# Fitting an antibody to a DUF1007 protein

How can an antibody cover a patch of aromatic and aliphatic side chains while accommodating the acids and amides around it? That was the problem posed by this site on a DUF1007 family protein from Rhodospirillales, where helices, strands and loops met. All structures and binding effects here were computed rather than measured, and may be mistaken.

Target sequence: MIRRFAAITLALSCLVAAQPAAAHPHVFIDNRVTFVFDGGKVTALRLHWVFDEIFSDSLLGQFDADGDGTFDKLESGAVGEGVLPNLQMFNYFTYIWIDGKQLDPIKPTDFIASADDARMVTFQMKVPLPQPVDPRTAAVAAEIYDREYYVQVDLAQQDPVLLENADGVPCSTMVRDDTESAYFGGVIIPQEISLQCRQ

Starting antibody Fv: VH: EVKLEESGGGLVQPGGSMKLSCAASGFTFSRYTMNWVRQSPEKGLEWVAEIGSKAQGYAIYYAESVKERFTILRDDSKSSVYLQMNSLRAEDTGIYYCSRLVGRLIFLNDPKGAVWGAGTTVTVSS VL: DIQMTQSPTSLSASVGETVTITCRTSENVILLLTWYQQKQGKSPQVLVYNAQNLKDGVPSRFSGSGSGTQYSLKINSLQPEDFGTYYCQHNLDVPVTFGGGTKLEIK

Computed backbone of the complex, before any changes:
């Protein structure tokens, strides 16, 4: 009888401990990453970001000039011009390592903004590597997250990491929790994506 | 040119009422959160109230010092924001600015930054 | 409420000097910090937004920096037209708050 009350009290204590630092995100991103191959080597990453409904509505309100709930090519270009300089301040939330050495700077290309029938806005962009990388001989890893926690970036539930133009490449994708880079008192743990290849 | 013009200030007795108006031009008014900010020698710059954009559902917030006495309103068809001030106190004396502040959505903040009107003076005195 | 503490409260400097004004915040404002210049009898004018981005038309001798709870405005090679009062402001959450100001006098 008495031990059951103690267990309930302990559970309530755990709920109090789930309220860490006051910082909370203002923007949510559902993230999908593609490793882009050419001739058996990785040449770029492609990022696919779906924004939450509130931020999507703000983007449409600001950049959808004709109010049709989508972006044409000119409007997509205007979105890129408006947001990419600000994203640069956060390193585009993108951290890439080749053999444990971080690429810095990175320079995204081929920016496209679009919206679906549910008015959810998507950004697509490509992050070229400086040189093609053979993932069988060099480790390739990336994390997509905001170190300031203004934005919460989650890997997509379905097909979070993809391969493009990788026919016959003996590689698969891996996702792990990067506990060494945990922040906000260990509450936020970035997810590392990487390639595992047969020699 | 982006422009904000306040009007409606003047002398009022304690306990009185006054309505400030702000007319906006040069931008798509309905896309922006609008603010009233006041300035006095004693308190400096003090945010008074905001009313959200159409995308923000026209959400309204007040400084604690003016809550339940002041009402912010907007009319997007007239590109205008208003401040109805009731039960005025001497401490409400100051210059009242209409402002489009730099927003909370950091990726959407643009190089034109915030826009302020020239202000309208409110004096609450016997 | 997020408290904004500017220092110094007043500053006297000569033309051609470099000065730094600081703004401490009681909470992380996540780069949502704006610097203003106010000339006597005028409304505040934006110099820097998002902590480090210069407003179009502001001279490049102005720069903003910082993160977390500590932010700075730096003015290189002071000019006579730079005297006035400088304010920091956050817009992370309501209530929006301003620093107490820094009066810059040129000597």
């Amino acid at each position: 009888m008495i031990r059951r009350f103690a267990a309930i009290t302990l559970a309530l204590s755990c709920l109090v401990a789930a309220q860490p630092a006051a910082a909370h995100p203002h923007v949510f991103i559902d993230n999908r990453v593609t490793f882009v191959f050419d001739g058996g080597k990785v040449t770029a990453l492609r990022l696919h970001w779906v924004f939450d409904e509130i931020f999507s509505d703000s983007l449409l309100g600001q950049f959808d000039a004709d109010g049709d709930g989508t972006f044409d090519k000119l409007e997509s270009g205007a979105v890129g011009e408006g947001v990419l300089p600000n994203l640069q301040m956060f390193n585009y939330f993108t951290y890439i390592w080749i053999d444990g050495k971080q690429l810095d700077p990175i320079k995204p290309t081929d920016f496209i903004a679009s919206a679906d029938d549910a008015r959810m806005v998507t950004f697509q962009m490509k992050v070229p590597l400086p040189q093609p990388v053979d993932p069988r001989t060099a480790a390739v890893a990336a994390e997509i997250y905001d170190r300031e926690y203004y934005v919460q970036v989650d890997l997509a539930q379905q097909d979070p990491v993809l391969l493009e133009n990788a026919d016959g490449v003996p590689c698969s994708t891996m996702v792990r929790d990067d506990t060494e880079s945990a922040y906000f008192g260990g509450v936020i743990i970035p997810q590392e994506i990487s390639l595992q290849c047969r020699q | 040119e982006v422009k904000l013009e306040e009007s409606g200030g003047g002398l009022v007795q304690p306990g009185g009422s006054m309505k400030l108006s702000c007319a906006a031009s040069g931008f798509t008014f309905s896309r922006y959160t609008m603010n009233w900010v006041r300035q006095s020698p004693e308190k400096g710059l003090e945010w008074v109230a905001e009313i959200g954009s159409k995308a923000q559902g026209y959400a309204i917030y007040y400084a604690e010092s003016v809550k339940e006495r002041f009402t912010i309103l907007r009319d997007d068809s007239k590109s205008s924001v208003y401040l109805q001030m009731n039960s005025l106190r001497a401490e409400d004396t100051g210059i009242y600015y209409c402002s489009r502040l730099v927003g909370r959505l950091i990726f959407l903040n643009d190089p034109k930054g915030a826009v302020w009107g020239a202000g309208t003076t409110v004096t609450v005195s016997s | 409420d997020i408290q904004m503490t500017q220092s110094p409260t007043s500053l006297s400097a000569s033309v051609g000097e470099t000065v730094t004004i600081t703004c401490r915040t009681s909470e992380n404002v996540i780069l949502l910090l704006t610097w203003y210049q106010q000339k006597q009898g005028k409304s505040p004018q934006v110099l820097v937004y998002n902590a480090q981005n210069l407003k179009d038309g502001v001279p490049s001798r102005f720069s903003g920096s910082g993160s977390g709870t500590q932010y700075s405005l730096k003015i290189n090679s002071l000019q006579p037209e730079d005297f006035g009062t400088y304010y920091c402001q956050h817009n992370l959450d309501v209530p929006v708050t301003f620093g107490g100001g820094t009066k810059l006098e040129i000597k």

Numbering is sequential along each chain, and antibody residues are marked heavy or light. At the start, the heavy CDR-H3 loop lay against target F55, F90 and Y150 and their neighbours, flanked by the light-chain loops. Each variant was built on and compared with the best design so far, the incumbent.

## Variant 1

Heavy I106P, heavy N109Q and light L92F together left the prediction about level, and were not kept. Proline stayed against target F90 and Y150 but lacked isoleucine's backbone hydrogen bonds to N86 and Y150. As the pose shifted, glutamine met target G82 instead of bonding to N86, and light residue 92 moved from target H26 to Y150. Gains and losses may have cancelled.

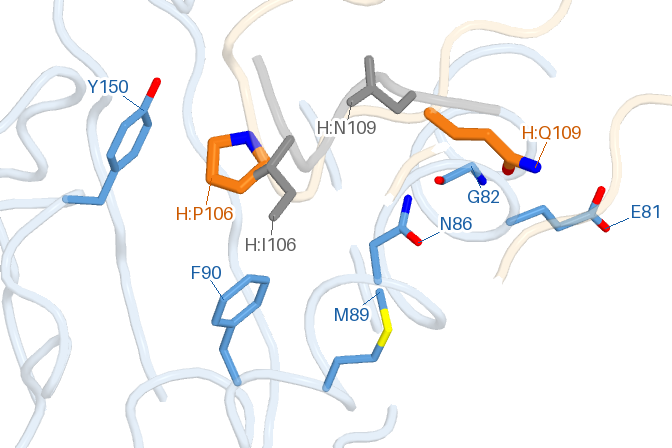
Heavy I106P and N109Q near target G82, N86, F90 and Y150, with old side chains gray, new ones orange and target residues blue. These views use one predicted model apiece and draw its polar contacts as dashes; the text counts only contacts that most of the models share.

## Variant 2

Heavy R104Y underperformed in silico. This CDR-H3 arginine had formed a backbone hydrogen bond with target Y150, and the variant could not be placed reliably. Tyrosine offers the same backbone atoms, so that contact alone did not explain the loss.

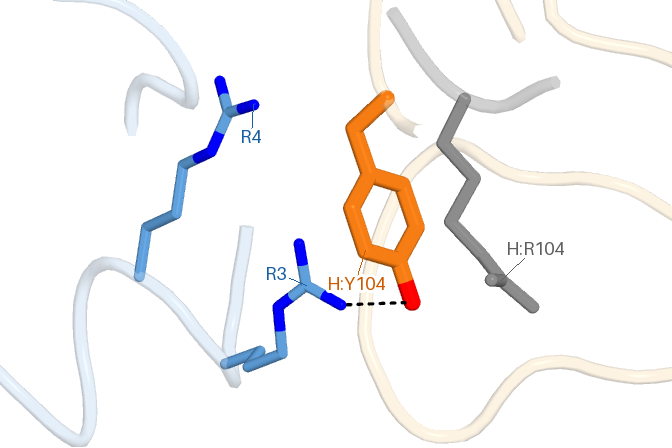
Heavy R104Y with target R3 and R4.

## Variant 3

With heavy L105W, heavy F107V and light D93L, the modelled interaction got weaker and the binding position became uncertain. Heavy L105 had rested on target F55, while light D93 had only grazed target H26. Heavy F107 had nestled among target F55, L87, F90, F93, Y150 and V151. Valine would fill less of that hydrophobic pocket, though any of the mutations could have been responsible.

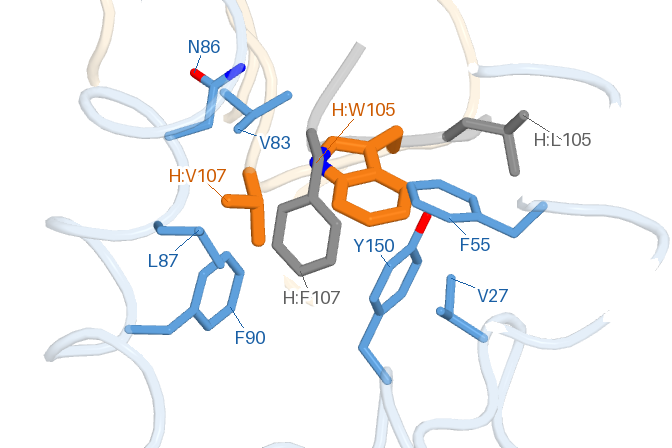
Heavy F107V and L105W, laid onto the earlier design's pose, near target F55, L87, F90 and Y150.

## Variant 4

Heavy R31W, heavy L108Y and light I30N came out behind in the prediction, with no dependable docking arrangement. Heavy R31 had hydrogen-bonded to the backbone of target G61 and Q62, heavy L108 had lain along target F55, S58, L59 and Q62, and light I30 had covered target E148 and Y150. With all of these areas altered, the cause remained open.

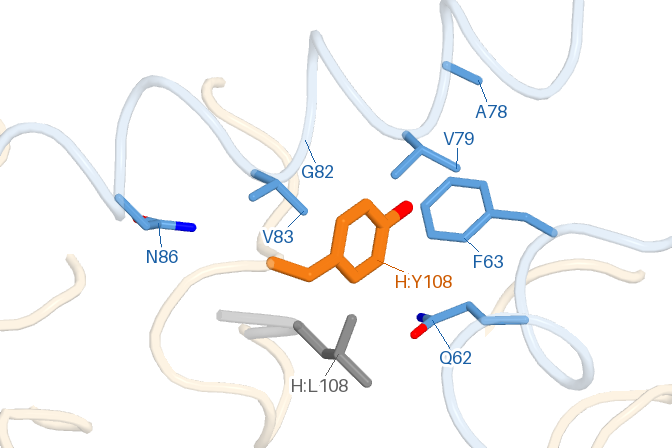
Heavy L108Y near target Q62, F63, V83 and N86.

## Variant 5

Heavy R104V, L105W and L108T were predicted to destabilize the complex, whose geometry became unclear. They replaced the residue bonded to target Y150 and both leucines against target F55. Bulky tryptophan or small, polar threonine may have fitted that surface poorly, but neither was tested alone.

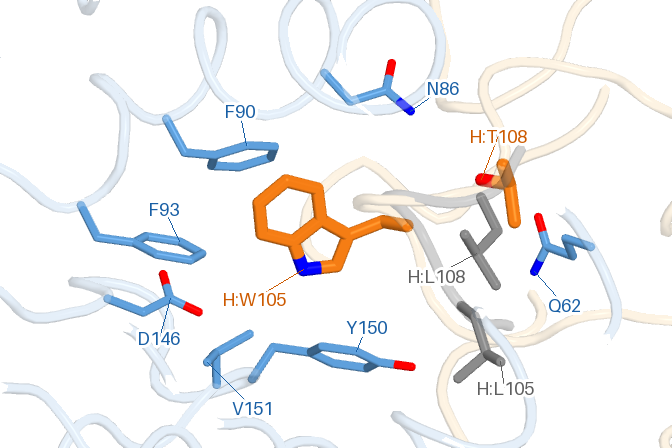
Heavy L108T and L105W near target Q62, N86, F90 and Y150.

## Variant 6

The combination of heavy F107Y, heavy N109S and light L32K was predicted to bind worse, and no trustworthy pose emerged. It added a hydroxyl to the pocket-filling ring, shortened the residue whose backbone had bonded to target N86, and put a charge where leucine had brushed target Y150. Adding polarity near hydrophobic surfaces may have been costly.

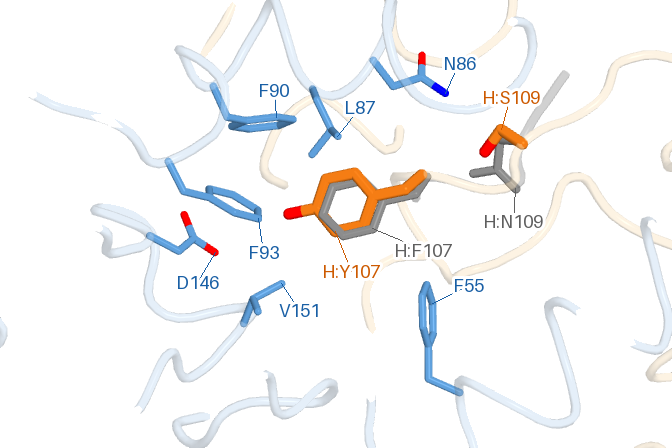
Heavy F107Y and N109S near target F55, N86, F90 and F93.

## Variant 7

Heavy A55T made no appreciable difference in silico and was set aside. In CDR-H2, alanine had just reached target D57 and S58, whereas threonine sat against D57. Heavy L108 also gained a backbone hydrogen bond to target Q62, and light I30 reached target F90, but extra contacts brought no clear advantage.

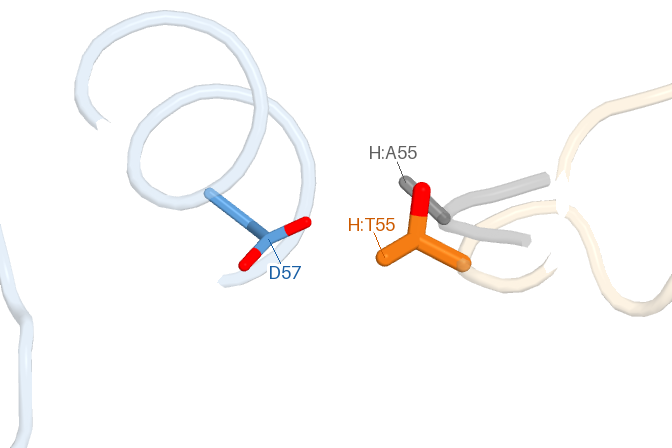
Heavy A55T beside target D57, with the old binder laid onto the new pose.

## Variant 8

Heavy F107S, light N53V and light D93G underperformed in silico, leaving the antibody's placement in doubt. Serine removed the ring from the pocket, valine could not reproduce the asparagine side chain's hydrogen bonding to target N86, and glycine replaced a marginal contact with target H26. An emptied pocket was one plausible cause.

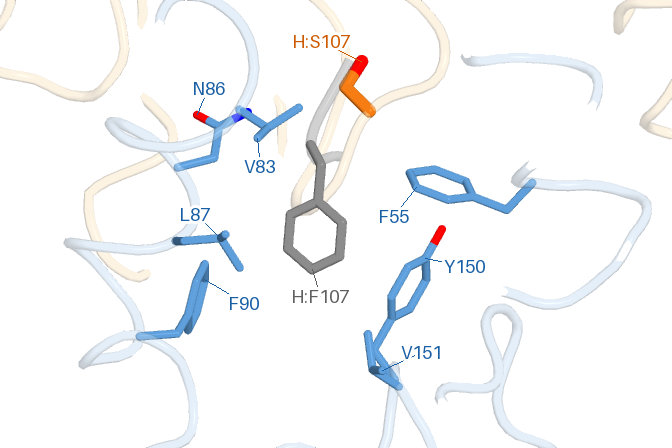
Heavy F107S near target F55, L87, F90 and V151.

## Variant 9

Heavy F107Y alone weakened the modelled interaction, again without a reliable pose. The only addition was a hydroxyl on the ring enclosed by target F55, L87, F90 and F93. Burying a hydroxyl takes room and strips away its water, so the pocket probably favored a purely nonpolar ring.

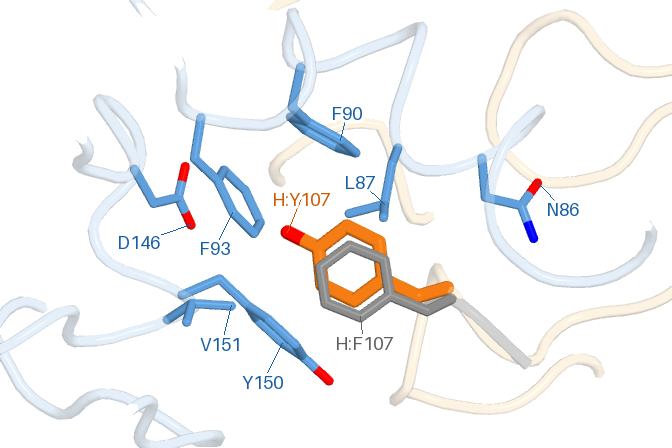
Heavy F107Y near target L87, F90, F93 and V151.

## Variant 10

Light L31R was predicted to bind worse, and the model settled on no convincing arrangement. This CDR-L1 leucine had leaned against target M89 and F90. Neither side chain can neutralize a charge, which probably made arginine a poor substitute.

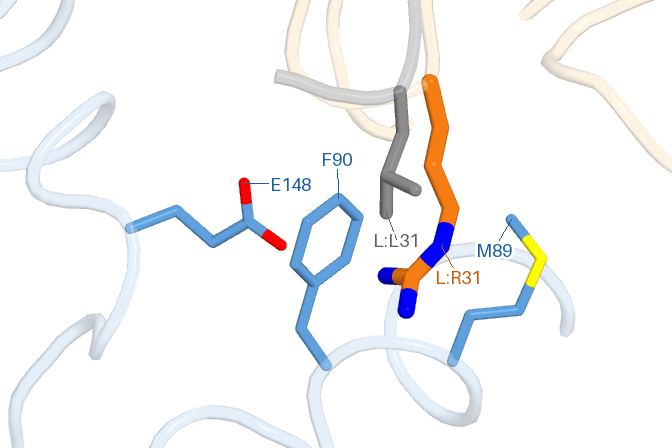
Light L31R near target M89, F90 and E148.

## Variant 11

Heavy G103P, heavy I106P and light L92F came out far ahead in the prediction, and this variant became the incumbent. Heavy P106 lay against target V27 and Y150, giving up isoleucine's backbone hydrogen bonds. Light F92 left target H26 for Y150, adding both packing and a backbone hydrogen bond. Heavy R31 gained a salt bridge to target D57, although it approached the like-charged R119, and heavy R104 lost its bond to target Y150.

Heavy residue 103 had no consistent target contact before or after, but proline restricts backbone motion and may have preshaped CDR-H3. The comparison with variant 1 could not prove this, since that variant both lacked heavy G103P and carried heavy N109Q.

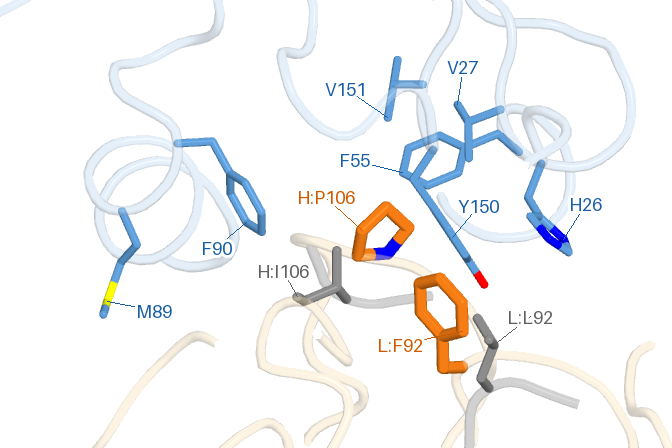
Heavy I106P and light L92F near target H26, V27, F90 and Y150.

## Variant 12

Heavy F107Y, heavy L108M and light L32P fell far behind in the prediction, and the pose lost definition. In the incumbent, heavy F107 had filled the pocket, heavy L108 had touched target F55, S58, L59 and F63, and light L32 had met target Y150. The tyrosine was a suspect after variant 9, but the other mutations may have contributed.

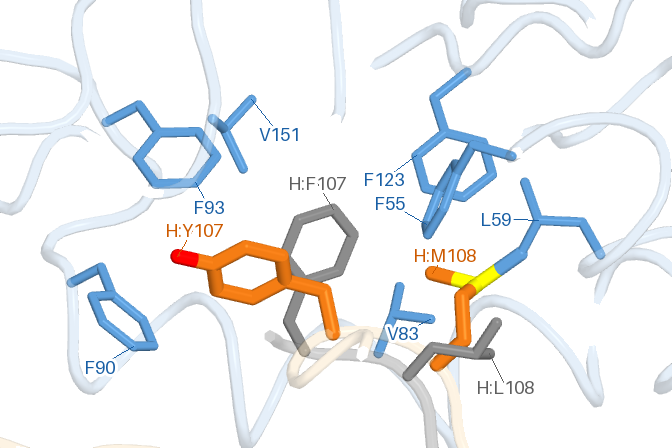
Heavy F107Y and L108M near target F55, L59, F90 and F93.

## Variant 13

Reverting with light F92L made the modelled interaction much weaker, and no credible pose remained. Phenylalanine had supplied packing and a backbone hydrogen bond at target Y150. This single mutation showed that the incumbent depended on it, perhaps because a flat ring supported the tyrosine better than branched leucine.

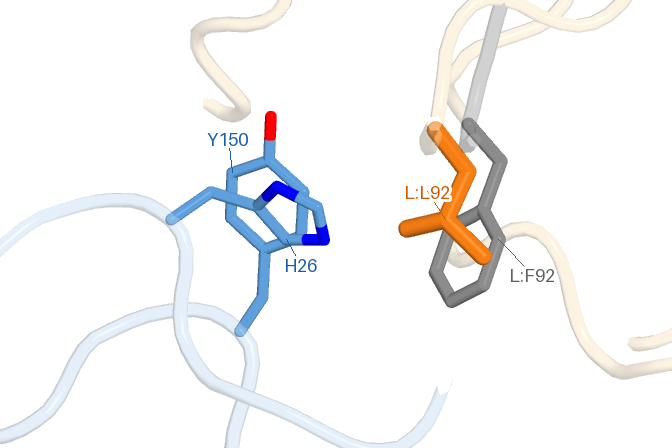
Light F92L near target H26 and Y150.

## Variant 14

Heavy A55L was predicted to stabilize the complex and was carried forward. Alanine had touched only target D57, while leucine also reached E53 and I54, although heavy R31 lost contact with target G61. Leucine probably covered more of this helix than alanine could, or than threonine had on the earlier background.

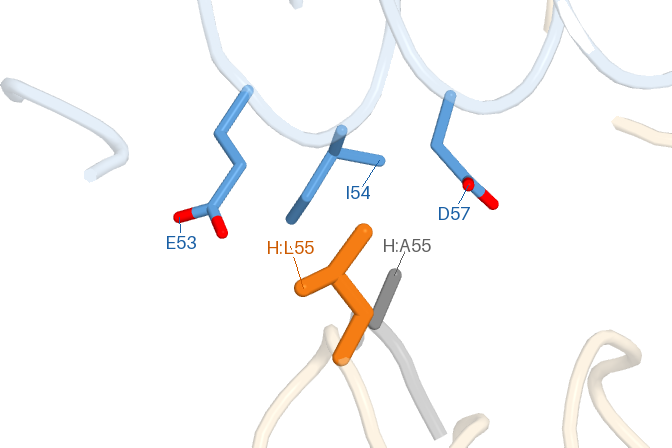
Heavy A55L beside target E53, I54 and D57.

## Variant 15

Heavy V102P, heavy L105Y and light N91H were predicted to bind worse than the incumbent. Their own contacts hardly changed: heavy residue 102 still had no steady partner, tyrosine kept leucine's contacts with target F55 and S58, and histidine only skimmed target Y150. Nearby, heavy F107 traded target F90 for V83, and heavy P106 traded target V27 for F90. The loop may have sat less well, but the contacts gave no clear explanation.

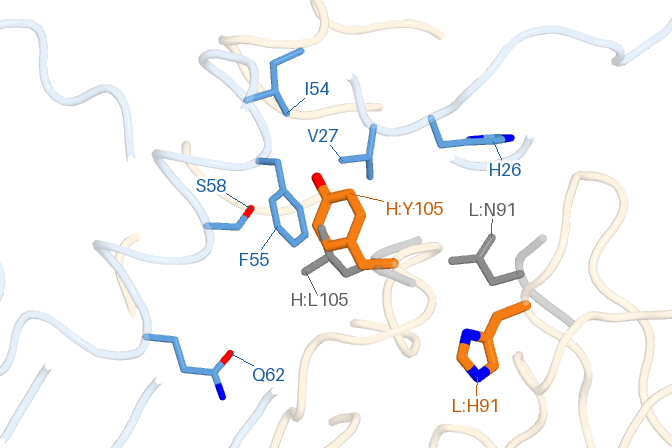
Heavy L105Y and light N91H near target H26, F55 and S58.

## Variant 16

Heavy L105Y, N109Q and P111K outperformed the incumbent in silico, and all were retained. Tyrosine added target V27 to the F55 and S58 contacts. Heavy residue 109 exchanged a backbone hydrogen bond to target Q62 for a backbone-to-backbone bond with G82. Where proline had scarcely met target Q62, lysine made a backbone hydrogen bond to it and touched F63.

The backbone bond to target N86 also passed from heavy F107 to P106. The loop may have been better anchored, but the credit belonged to the set, since the tyrosine and glutamine had each appeared in variants that made no gain.

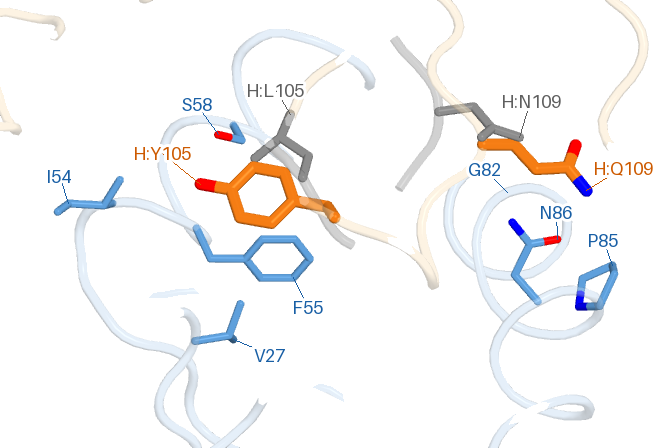
Heavy N109Q and L105Y near target V27, F55, S58 and G82.

## Variant 17

Light F92E came out behind in the prediction and was dropped. Phenylalanine had rested against target Y150, whereas glutamate made only glancing contacts with A22, H24, H26 and Y150. Heavy F107 also lost target F51. Together with the leucine result, this suggested a preference for an aromatic side chain.

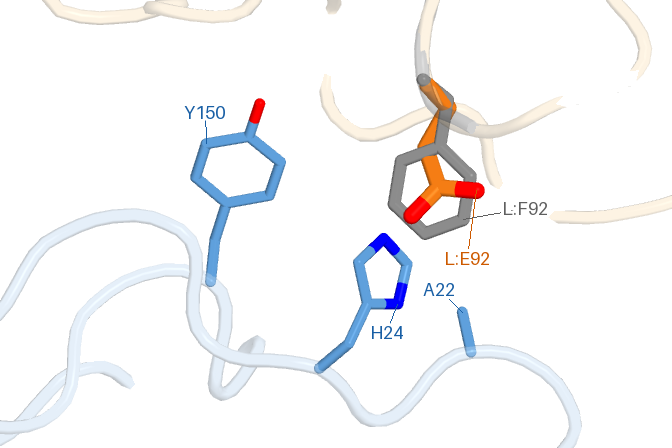
Light F92E near target A22, H24 and Y150.

## What this target wants from a binder

Variant 16 was the best design, far ahead of the start in the prediction and with a confidently modelled interface. It carried heavy A55L, G103P, L105Y, I106P, N109Q and P111K, plus light L92F.

Final sequences: VH: EVKLEESGGGLVQPGGSMKLSCAASGFTFSRYTMNWVRQSPEKGLEWVAEIGSKLQGYAIYYAESVKERFTILRDDSKSSVYLQMNSLRAEDTGIYYCSRLVPRYPFLQDKKGAVWGAGTTVTVSS VL: DIQMTQSPTSLSASVGETVTITCRTSENVILLLTWYQQKQGKSPQVLVYNAQNLKDGVPSRFSGSGSGTQYSLKINSLQPEDFGTYYCQHNFDVPVTFGGGTKLEIK

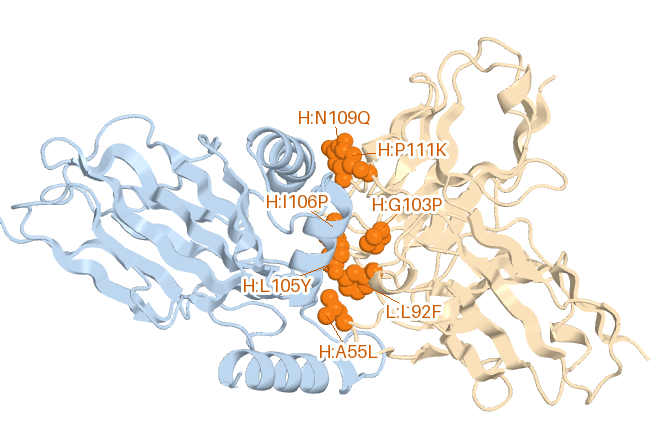
The whole final complex, with the target pale blue, the binder pale orange and side chains that differ from the start as orange spheres.

The predictions favored a hydrophobic centre, with phenylalanine at heavy 107 among target F51, F55, L87, F90 and F93. Around it, they favored phenylalanine at light 92 against target Y150, leucine at light 31 against target M89 and F90, and leucine at heavy 55 beside target E53 and D57.

Prolines at heavy 103 and 106, and heavy Y105, Q109 and K111, were supported only in combination. The best model also kept heavy L108 against target F55, L59 and F63, with polar links from heavy R31 to target D57 and from light N53 to target N86.

The predictions argued against tyrosine at heavy 104 or 107, arginine at light 31, and leucine or glutamate at light 92. Smaller residues at heavy 107 also fared poorly, though only alongside other mutations. Overall, they favored covering the target's nonpolar surface closely and keeping charges and hydroxyls out of its pocket.